# Fitting a helical minibinder to an HNH nuclease domain

A lone tyrosine, set among the cysteines of a loop, marks the site studied here on an HNH nuclease domain-containing protein. Nearby lie a pair of isoleucines, several glycines and a scattering of charged side chains. The starting design, an 85-residue minibinder, laid two helices across this surface.

Target sequence: MSSGTMRSLKRRVTVRDNGCCYVCGGEDADELEHIIPVSQGGSARDLDNLGLIHSEPCHREKTAREAVEGSRRAREKKIQKEDRKR

Starting binder: MSREEERELREELRELLERLGERIAQLERRAAELQRAVREFRRSGGPGRERAGERVLIAAIRYNANVRNIEHISRKIVRIIRALQ

Predicted complex (target, then binder):
């Protein structure tokens, strides 16, 4: 995706969301971000899966939450497999 | 408080009240979008179920962000009202 297309998407999302962060609801969010990460199956091109986010602290907090949730899910799957073998 | 400071606060209040109205109207649209996504999810099955679920998550996240924004505006209004008293 070209840098010109990314700038166009950011402008459209900024107008749609009134510059507000989708994590905290605060104004002056300046970074375009996938609400559901593409690595987790989220659509890369769907405007509905795009939102604005503050670089700090909101983006860092989102990344940390996603890492914890991934580890929790992996642990639950391992426990389920161990329970079946008993 | 000076008369100029009071005038500035009243101008800020008017702007916040207008913005609040706009965000409430937007929240109504976000609620409709969320309800539609839920209906589509309930009718979905097979390979379409996962995508329909993603649409519910996105709609809910955007709805919640709108609620948080309204809360921020409302808190600013309260502070201004108290300062004007």
């Amino acid at each position: 995706m070209s840098s010109g297309t990314m700038r166009s998407l950011k402008r459209r999302v900024t107008v749609r969301d009134n510059g507000c962060c989708y994590v905290c609801g605060g104004e002056d969010a300046d970074e375009l971000e996938h609400i559901i990460p593409v690595s987790q199956g989220g659509s890369a091109r769907d405007l509905d899966n795009l939102g604005l986010i503050h670089s700090e602290p909101c983006h860092r907090e989102k990344t940390a939450r996603e890492a914890v949730e991934g580890s929790r899910r992996a642990r639950e799957k391992k426990i389920q497999k161990e329970d079946r073998k008993r | 408080m000076s008369r100029e400071e009071e005038r500035e606060l009243r101008e800020e209040l008017r702007e916040l009240l207008e913005r609040l109205g706009e965000r409430i109207a937007q929240l109504e649209r976000r609620a409709a979008e969320l309800q539609r996504a839920v209906r589509e999810f309930r009718r979905s099955g097979g390979p379409g179920r996962e995508r329909a679920g993603e649409r519910v998550l996105i709609a809910a996240i955007r709805y919640n962000a709108n609620v948080r924004n309204i809360e921020h505006i409302s808190r600013k209004i309260v502070r201004i009202i108290r300062a004007l008293q």

Every structure and every effect on binding below was computed by modelling the interface, and none was measured. Each variant was built on and compared with the template, meaning the best design up to that point. All substitutions were in the binder.

## Variant 1

Upon R30G + I58L + I61V + A65S, the complex was predicted to form less readily. In the template, R30 on helix 1 formed a salt bridge with the target's D17. On helix 2, I58 rested against the target's I36, D48 and N49, I61 against its Y22 and I35, and A65 against its Y22. The variant could not be placed reliably, leaving its contacts unknown and no single substitution to blame.

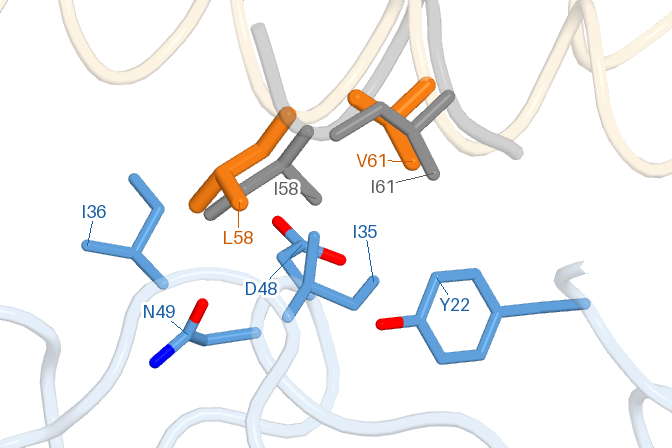
I58L and I61V near the target's Y22, I35, I36, D48 and N49, with old side chains in gray, new ones in orange and target residues in blue. Only one of the repeated predictions is pictured each time, with dashes for its possible hydrogen bonds; some don't hold up in repeat predictions, and the text doesn't count them.

## Variant 2

L57I + I58V + A65S appeared to impair predicted binding. L57 and I58 had both leaned on the target's I36, and A65 on its Y22. The modelled position was again uncertain. Reshaping the first pair and making the alanine polar may have spoiled a close nonpolar fit.

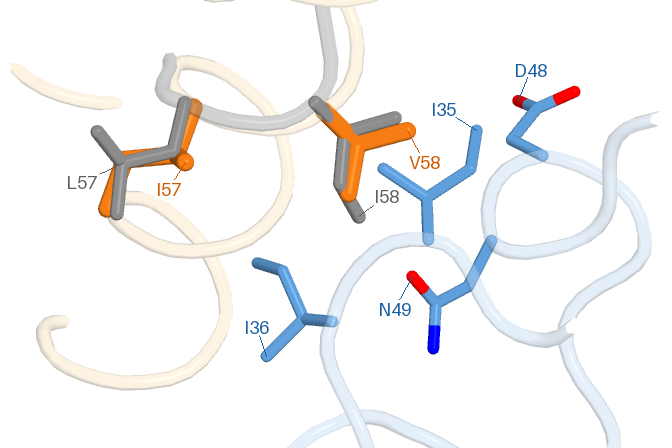
I58V and L57I beside the target's I35, I36, D48 and N49.

## Variant 3

The change E54I made the binder's predicted hold much tighter. The glutamate, on helix 2, had lain against the target's I36. Isoleucine kept that contact and also reached the target's G41. A hydrocarbon side chain probably suits this spot because it covers nonpolar surface without pulling a charge away from water. This variant became the template.

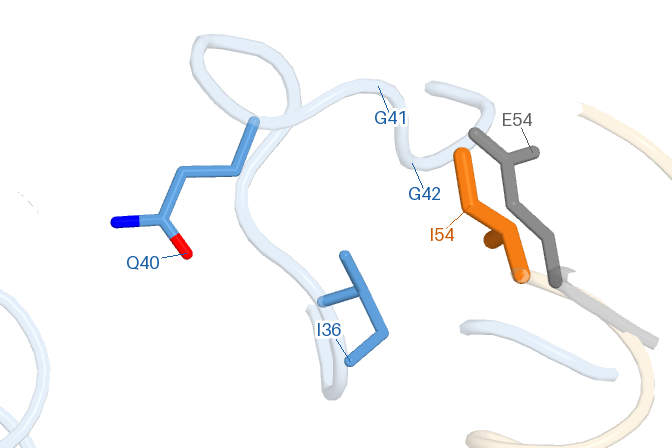
E54I with the target's I36, Q40, G41 and G42.

## Variant 4

For R43E, predicted affinity was essentially unaltered. Neither side chain at this helix 1 position kept in contact with the target, which may be why reversing the charge mattered so little. The template was retained.

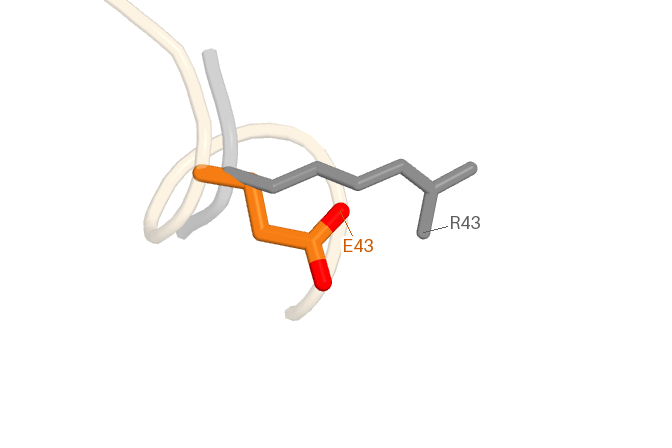
R43E, with no target residue near enough to be drawn.

## Variant 5

With N69G, predicted affinity fell below the template's. The asparagine, on helix 2, had nestled against the target's C20 and G25 and hydrogen-bonded to the G25 backbone. Glycine only grazed the target's C24 and G25. The binder's H72 also lost its packing against G25, while its R23 shifted from the target's N18 to C20. Losing a polar side chain that could reach the loop's backbone probably accounted for the decline, though glycine may also have loosened the helix.

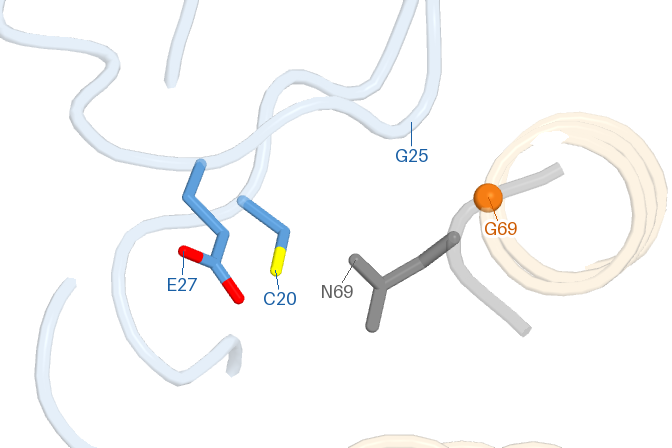
N69G near the target's C20, G25 and E27.

## Variant 6

Upon E40A, the complex was expected to form about as readily as before. This helix 1 position had no lasting contact with the target as either glutamate or alanine, and the template stayed as it was.

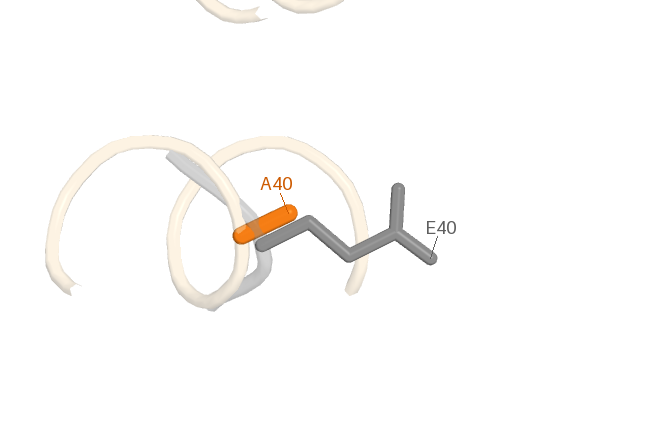
E40A, with no target residue within drawing range.

## Variant 7

L57R + I58D + N69P + H72R appeared to impair predicted binding severely, and no dependable pose emerged. Charges replaced the hydrocarbon that L57 and I58 had set against the target's I36. N69 and H72 had hydrogen-bonded to the backbone of the target's G25 and C24, respectively. Proline could not supply the asparagine's bond and tends to break helices, so several causes were plausible.

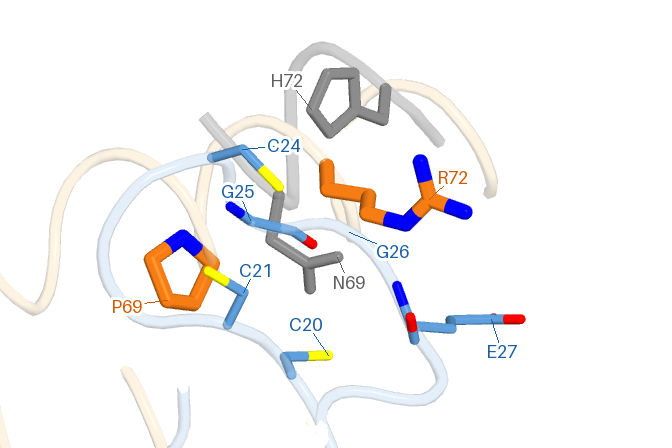
H72R and N69P by the target's C20, C21 and C24 through E27.

## Variant 8

The change R19N + R30N + I61M + R68W left the predicted hold far looser. R19 and R30 had formed salt bridges with the target's E27 and D17, which neutral asparagine cannot do. I61 had fitted against the target's Y22 and I35, and R68 had hydrogen-bonded to the backbone of its V23. With no trustworthy placement, the cost of lost charge could not be separated from that of altered shape.

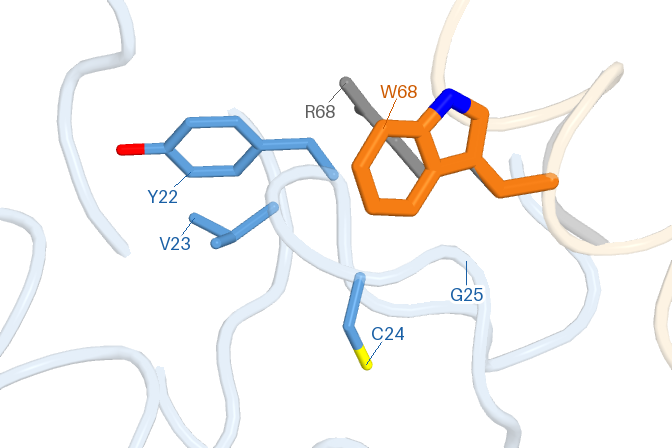
R68W, with the variant laid onto the earlier design's pose, near the target's Y22, V23, C24 and G25.

## Variant 9

For R23N + I58K + H72Y, predicted affinity was badly compromised. The substitutions struck separate parts of the interface: R23 had met the target's N18, I58 its I36, D48 and N49, and H72 its C24 and G25. Lysine beside the nonpolar I36 was one possible liability, but the pose was too uncertain to confirm it.

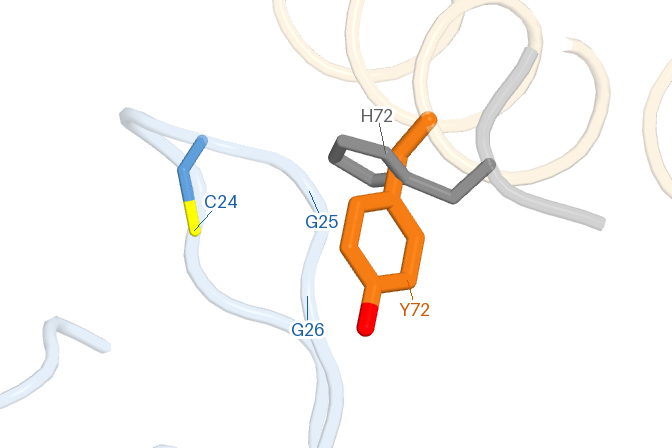
H72Y next to the target's C24, G25 and G26.

## Variant 10

Relative to the template, R19P + R30L + L57A lowered predicted affinity. The arginines' salt bridges to the target's E27 and D17 vanished, and neither replacement held a steady contact. The smaller A57 scarcely reached the target's I36, and the binder's Q26 lost its hydrogen bond to the backbone of the target's R16. Helix 1 seemed to have lost much of its polar attachment, although the thinner packing at 57 may have contributed.

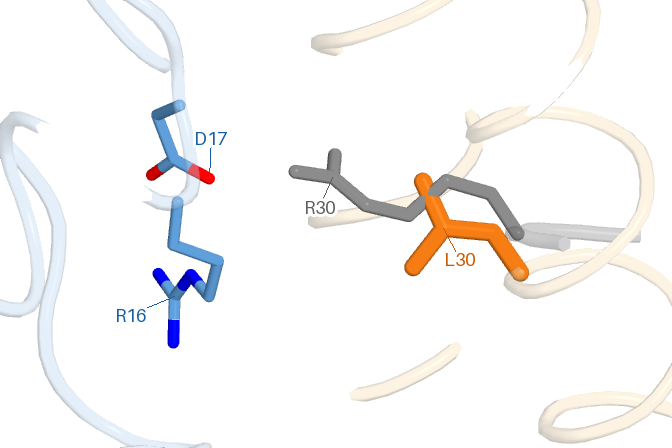
R30L beside the target's R16 and D17.

## Variant 11

Upon R23M + Q26L + I54P, the complex was predicted to form far less readily. M23 still lay against the target's N18, as arginine had. Leucine, however, could not reproduce Q26's hydrogen bonding to the target's R16 backbone and N18, and merely brushed R16 and D17. P54 gave up the target's G41 and hardly met its I36. Weakening both helices' contacts at once probably explained the size of the drop.

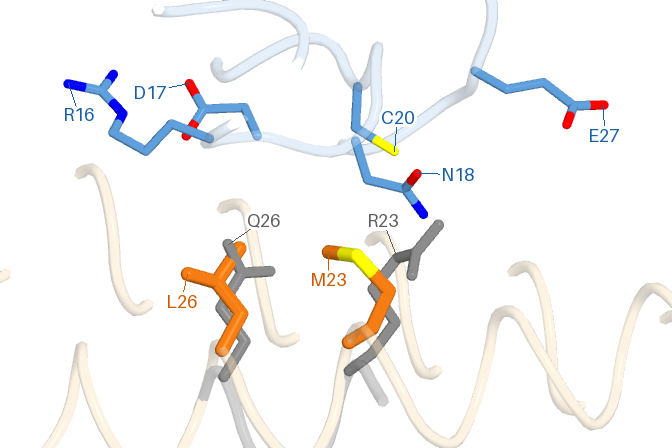
R23M and Q26L with the target's R16, D17, N18, C20 and E27.

## Variant 12

E33A + E40A + R62H appeared to improve predicted binding. Positions 33 and 40 made no steady contact before or after. R62, on helix 2, had touched the target's I35 and formed a salt bridge with its D48, but sat close to its positively charged R16. Histidine instead hydrogen-bonded to the D48 backbone, while the binder's N69 lost contact with the target's C20. Relief of repulsion by a shorter, mostly neutral side chain was a plausible reason, though R62H was never tested alone. This variant became the template.

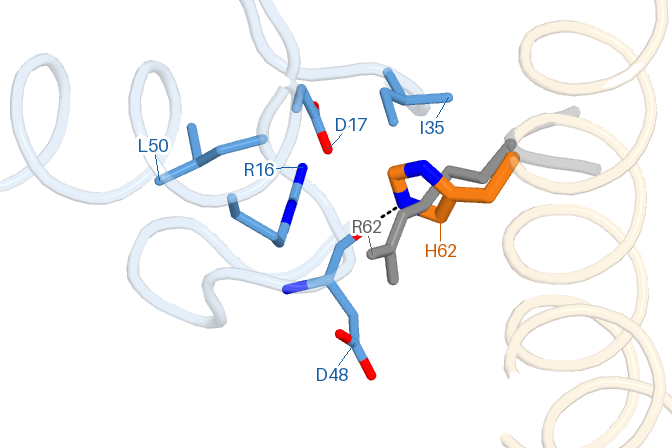
R62H among the target's R16, D17, I35, D48 and L50.

## Variant 13

The change G21P + I61T + N66S + R75E tightened the predicted hold. Only position 61 touched the target steadily, and threonine, branched like isoleucine but smaller and more polar, kept its packing against the target's Y22 and I35. The binder's K76 lost a salt bridge to the target's E27. These contacts did not explain the gain. All four substitutions were carried forward as the new template.

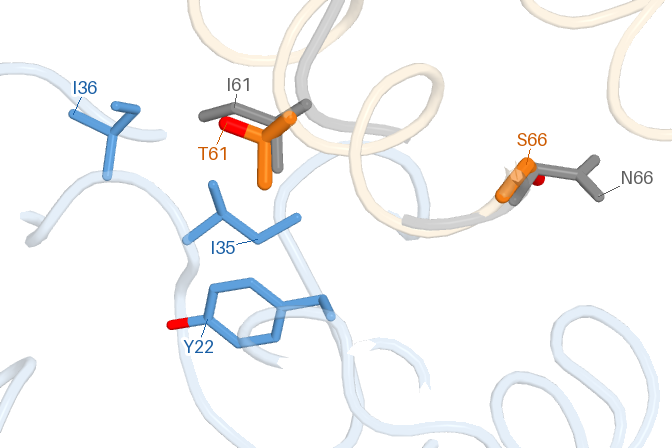
I61T and N66S near the target's Y22, I35 and I36.

## Variant 14

For R36E + P47A + L57Q, predicted affinity was about the same. The binder's positions 36 and 47, in helix 1 and the connecting loop, stayed clear of the target. Glutamine lay against the target's I36 as leucine had, suggesting that position 57 could accept an uncharged polar side chain of similar size. The template was kept.

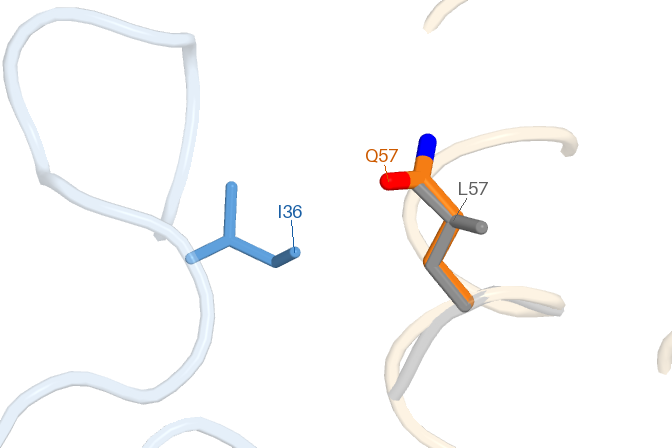
L57Q alongside the target's I36.

## Variant 15

With E22D + A31K + R55K + R68F, predicted affinity was neither raised nor lowered appreciably. The shorter D22 lost glutamate's hydrogen bond to the target's N18, K55 lost arginine's salt bridge to its D46, and position 31 remained out of contact. F68 packed against the target's V23, replacing arginine's bond to that residue's backbone and its contact with C24.

The binder's H72 traded its bond to the target's C24 backbone for one to E27 and touched G26, while the binder's K76 regained its salt bridge to E27. Gains and losses may have cancelled, and the template stood.

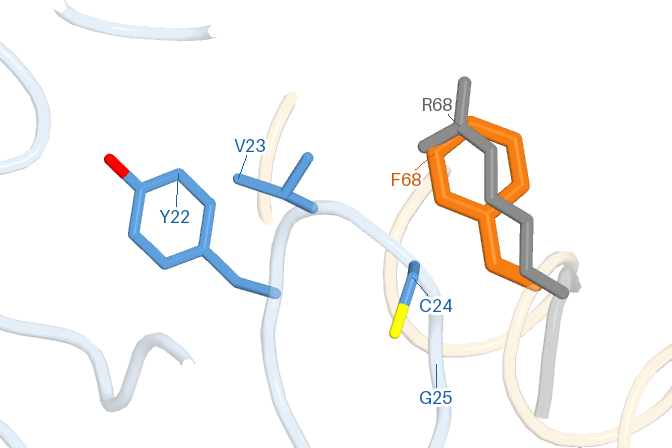
R68F by the target's Y22, V23, C24 and G25.

## Variant 16

Upon S2T, the complex was expected to form about as readily. Neither serine nor threonine engaged the target from this loop position at the binder's N-terminus, and the substitution was not kept.

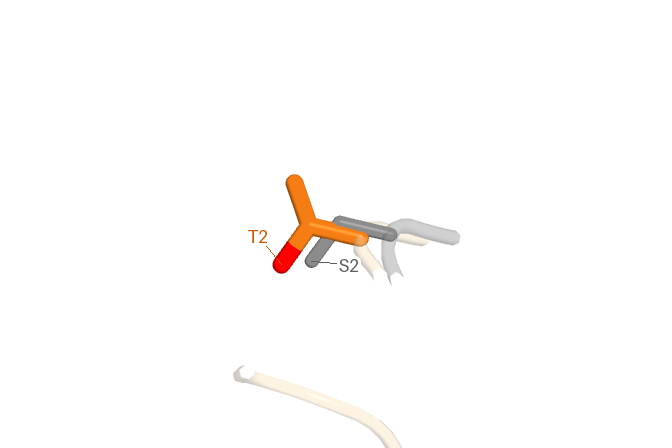
S2T, with no target residue close enough to show.

## Variant 17

R23Q + L57F + A65V appeared to impair predicted binding greatly. Q23 made only glancing contact with the target's R16 and N18. The bulkier F57 spread from the target's I36 to I35, and V65 reached its D17 as well as Y22. The binder's R19 exchanged its salt bridge to the target's E27 for a hydrogen bond to N18.

On helix 2, H62 and R68 gained packing against the target's D48 and G25, respectively, but I54 lost its G41 and I58 its N49. The added bulk may have nudged the binder out of place, although losing R23 could have been enough.

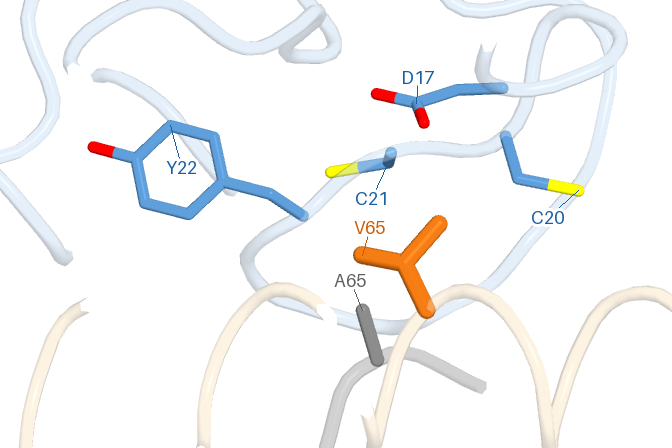
A65V with the target's D17, C20, C21 and Y22.

## Variant 18

The change S2T + P47A + I81R left the predicted hold neither tighter nor looser. None of these positions, in the binder's loops and near the end of helix 2, contacted the target steadily before or after. The template was unchanged.

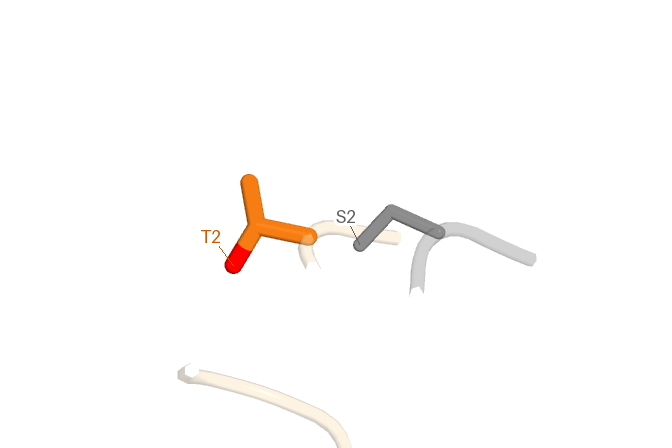
S2T, again with no target residue close enough to be drawn.

## Variant 19

For R23D, predicted affinity was severely compromised. Arginine had packed against the target's N18, whereas aspartate hardly reached it, and the binder's N69 lost its hydrogen bond to the backbone of the target's G25. Every variant that replaced R23 fared much worse, but only this one isolated the position. Arginine's length and positive charge may both suit a spot near the target's acidic E27.

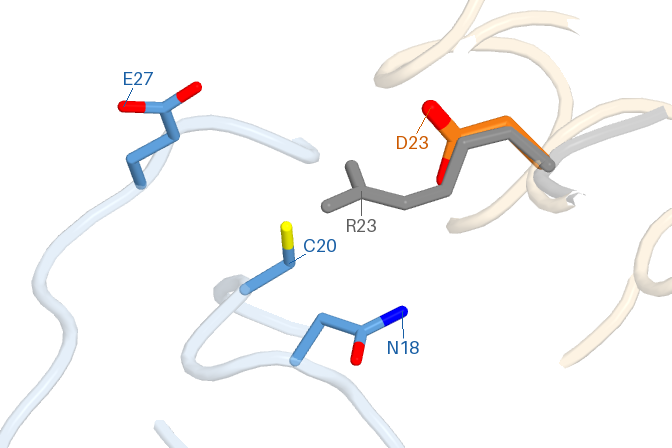
R23D near the target's N18, C20 and E27.

## The resulting design

The best design overall was variant 13, which carried G21P + E33A + E40A + E54I + I61T + R62H + N66S + R75E. It was predicted to bind far better than the starting design, with a confidently modelled interface.

Final binder: MSREEERELREELRELLERLPERIAQLERRAAALQRAVRAFRRSGGPGRERAGIRVLIAATHYNASVRNIEHISEKIVRIIRALQ

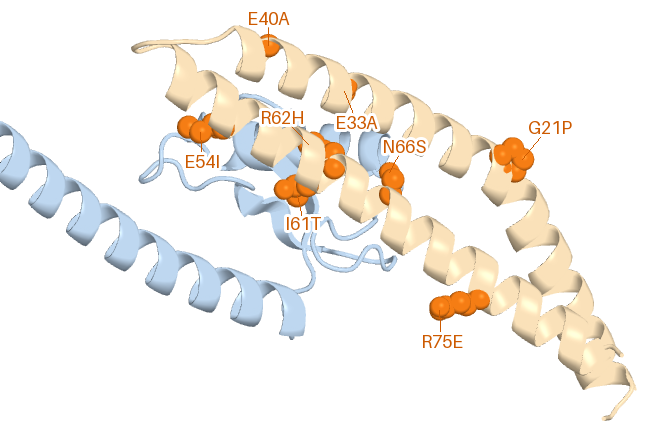
The whole final complex, with the target in pale blue, the binder in pale orange and side chains that differ from the start as orange spheres.

## What this target wants from a binder

The predictions favor nonpolar cover for the target's I36 and G41, with isoleucine at binder position 54 as the clearest gain. I58 and L57 completed that patch, and glutamine was tolerated at 57. Against the target's Y22 and I35, the favored design used compact side chains, T61 and A65. Near the target's R16 and D48 it had histidine at 62 in place of arginine, though T61 and H62 each arrived with other substitutions.

Around this packing, the predictions favor polar side chains that reach the target's backbone: N69 to G25 and, on less direct evidence, H72 to C24 and Q26 to R16. They also favor arginine at 23 against the target's N18. R19 and R30 supplied salt bridges to the target's E27 and D17. The binder's E50 and R55 paired with the target's R73 and D46, and its R51 bonded to the target's G41 backbone, but their individual worth was not established.

The clearest things to avoid are aspartate at 23 and glycine at 69. Combinations that put a charge at 58, proline at a contacting helix position, or extra bulk at both 57 and 65 were also predicted to bind less well. Substitutions confined to positions away from the interface made little predicted difference.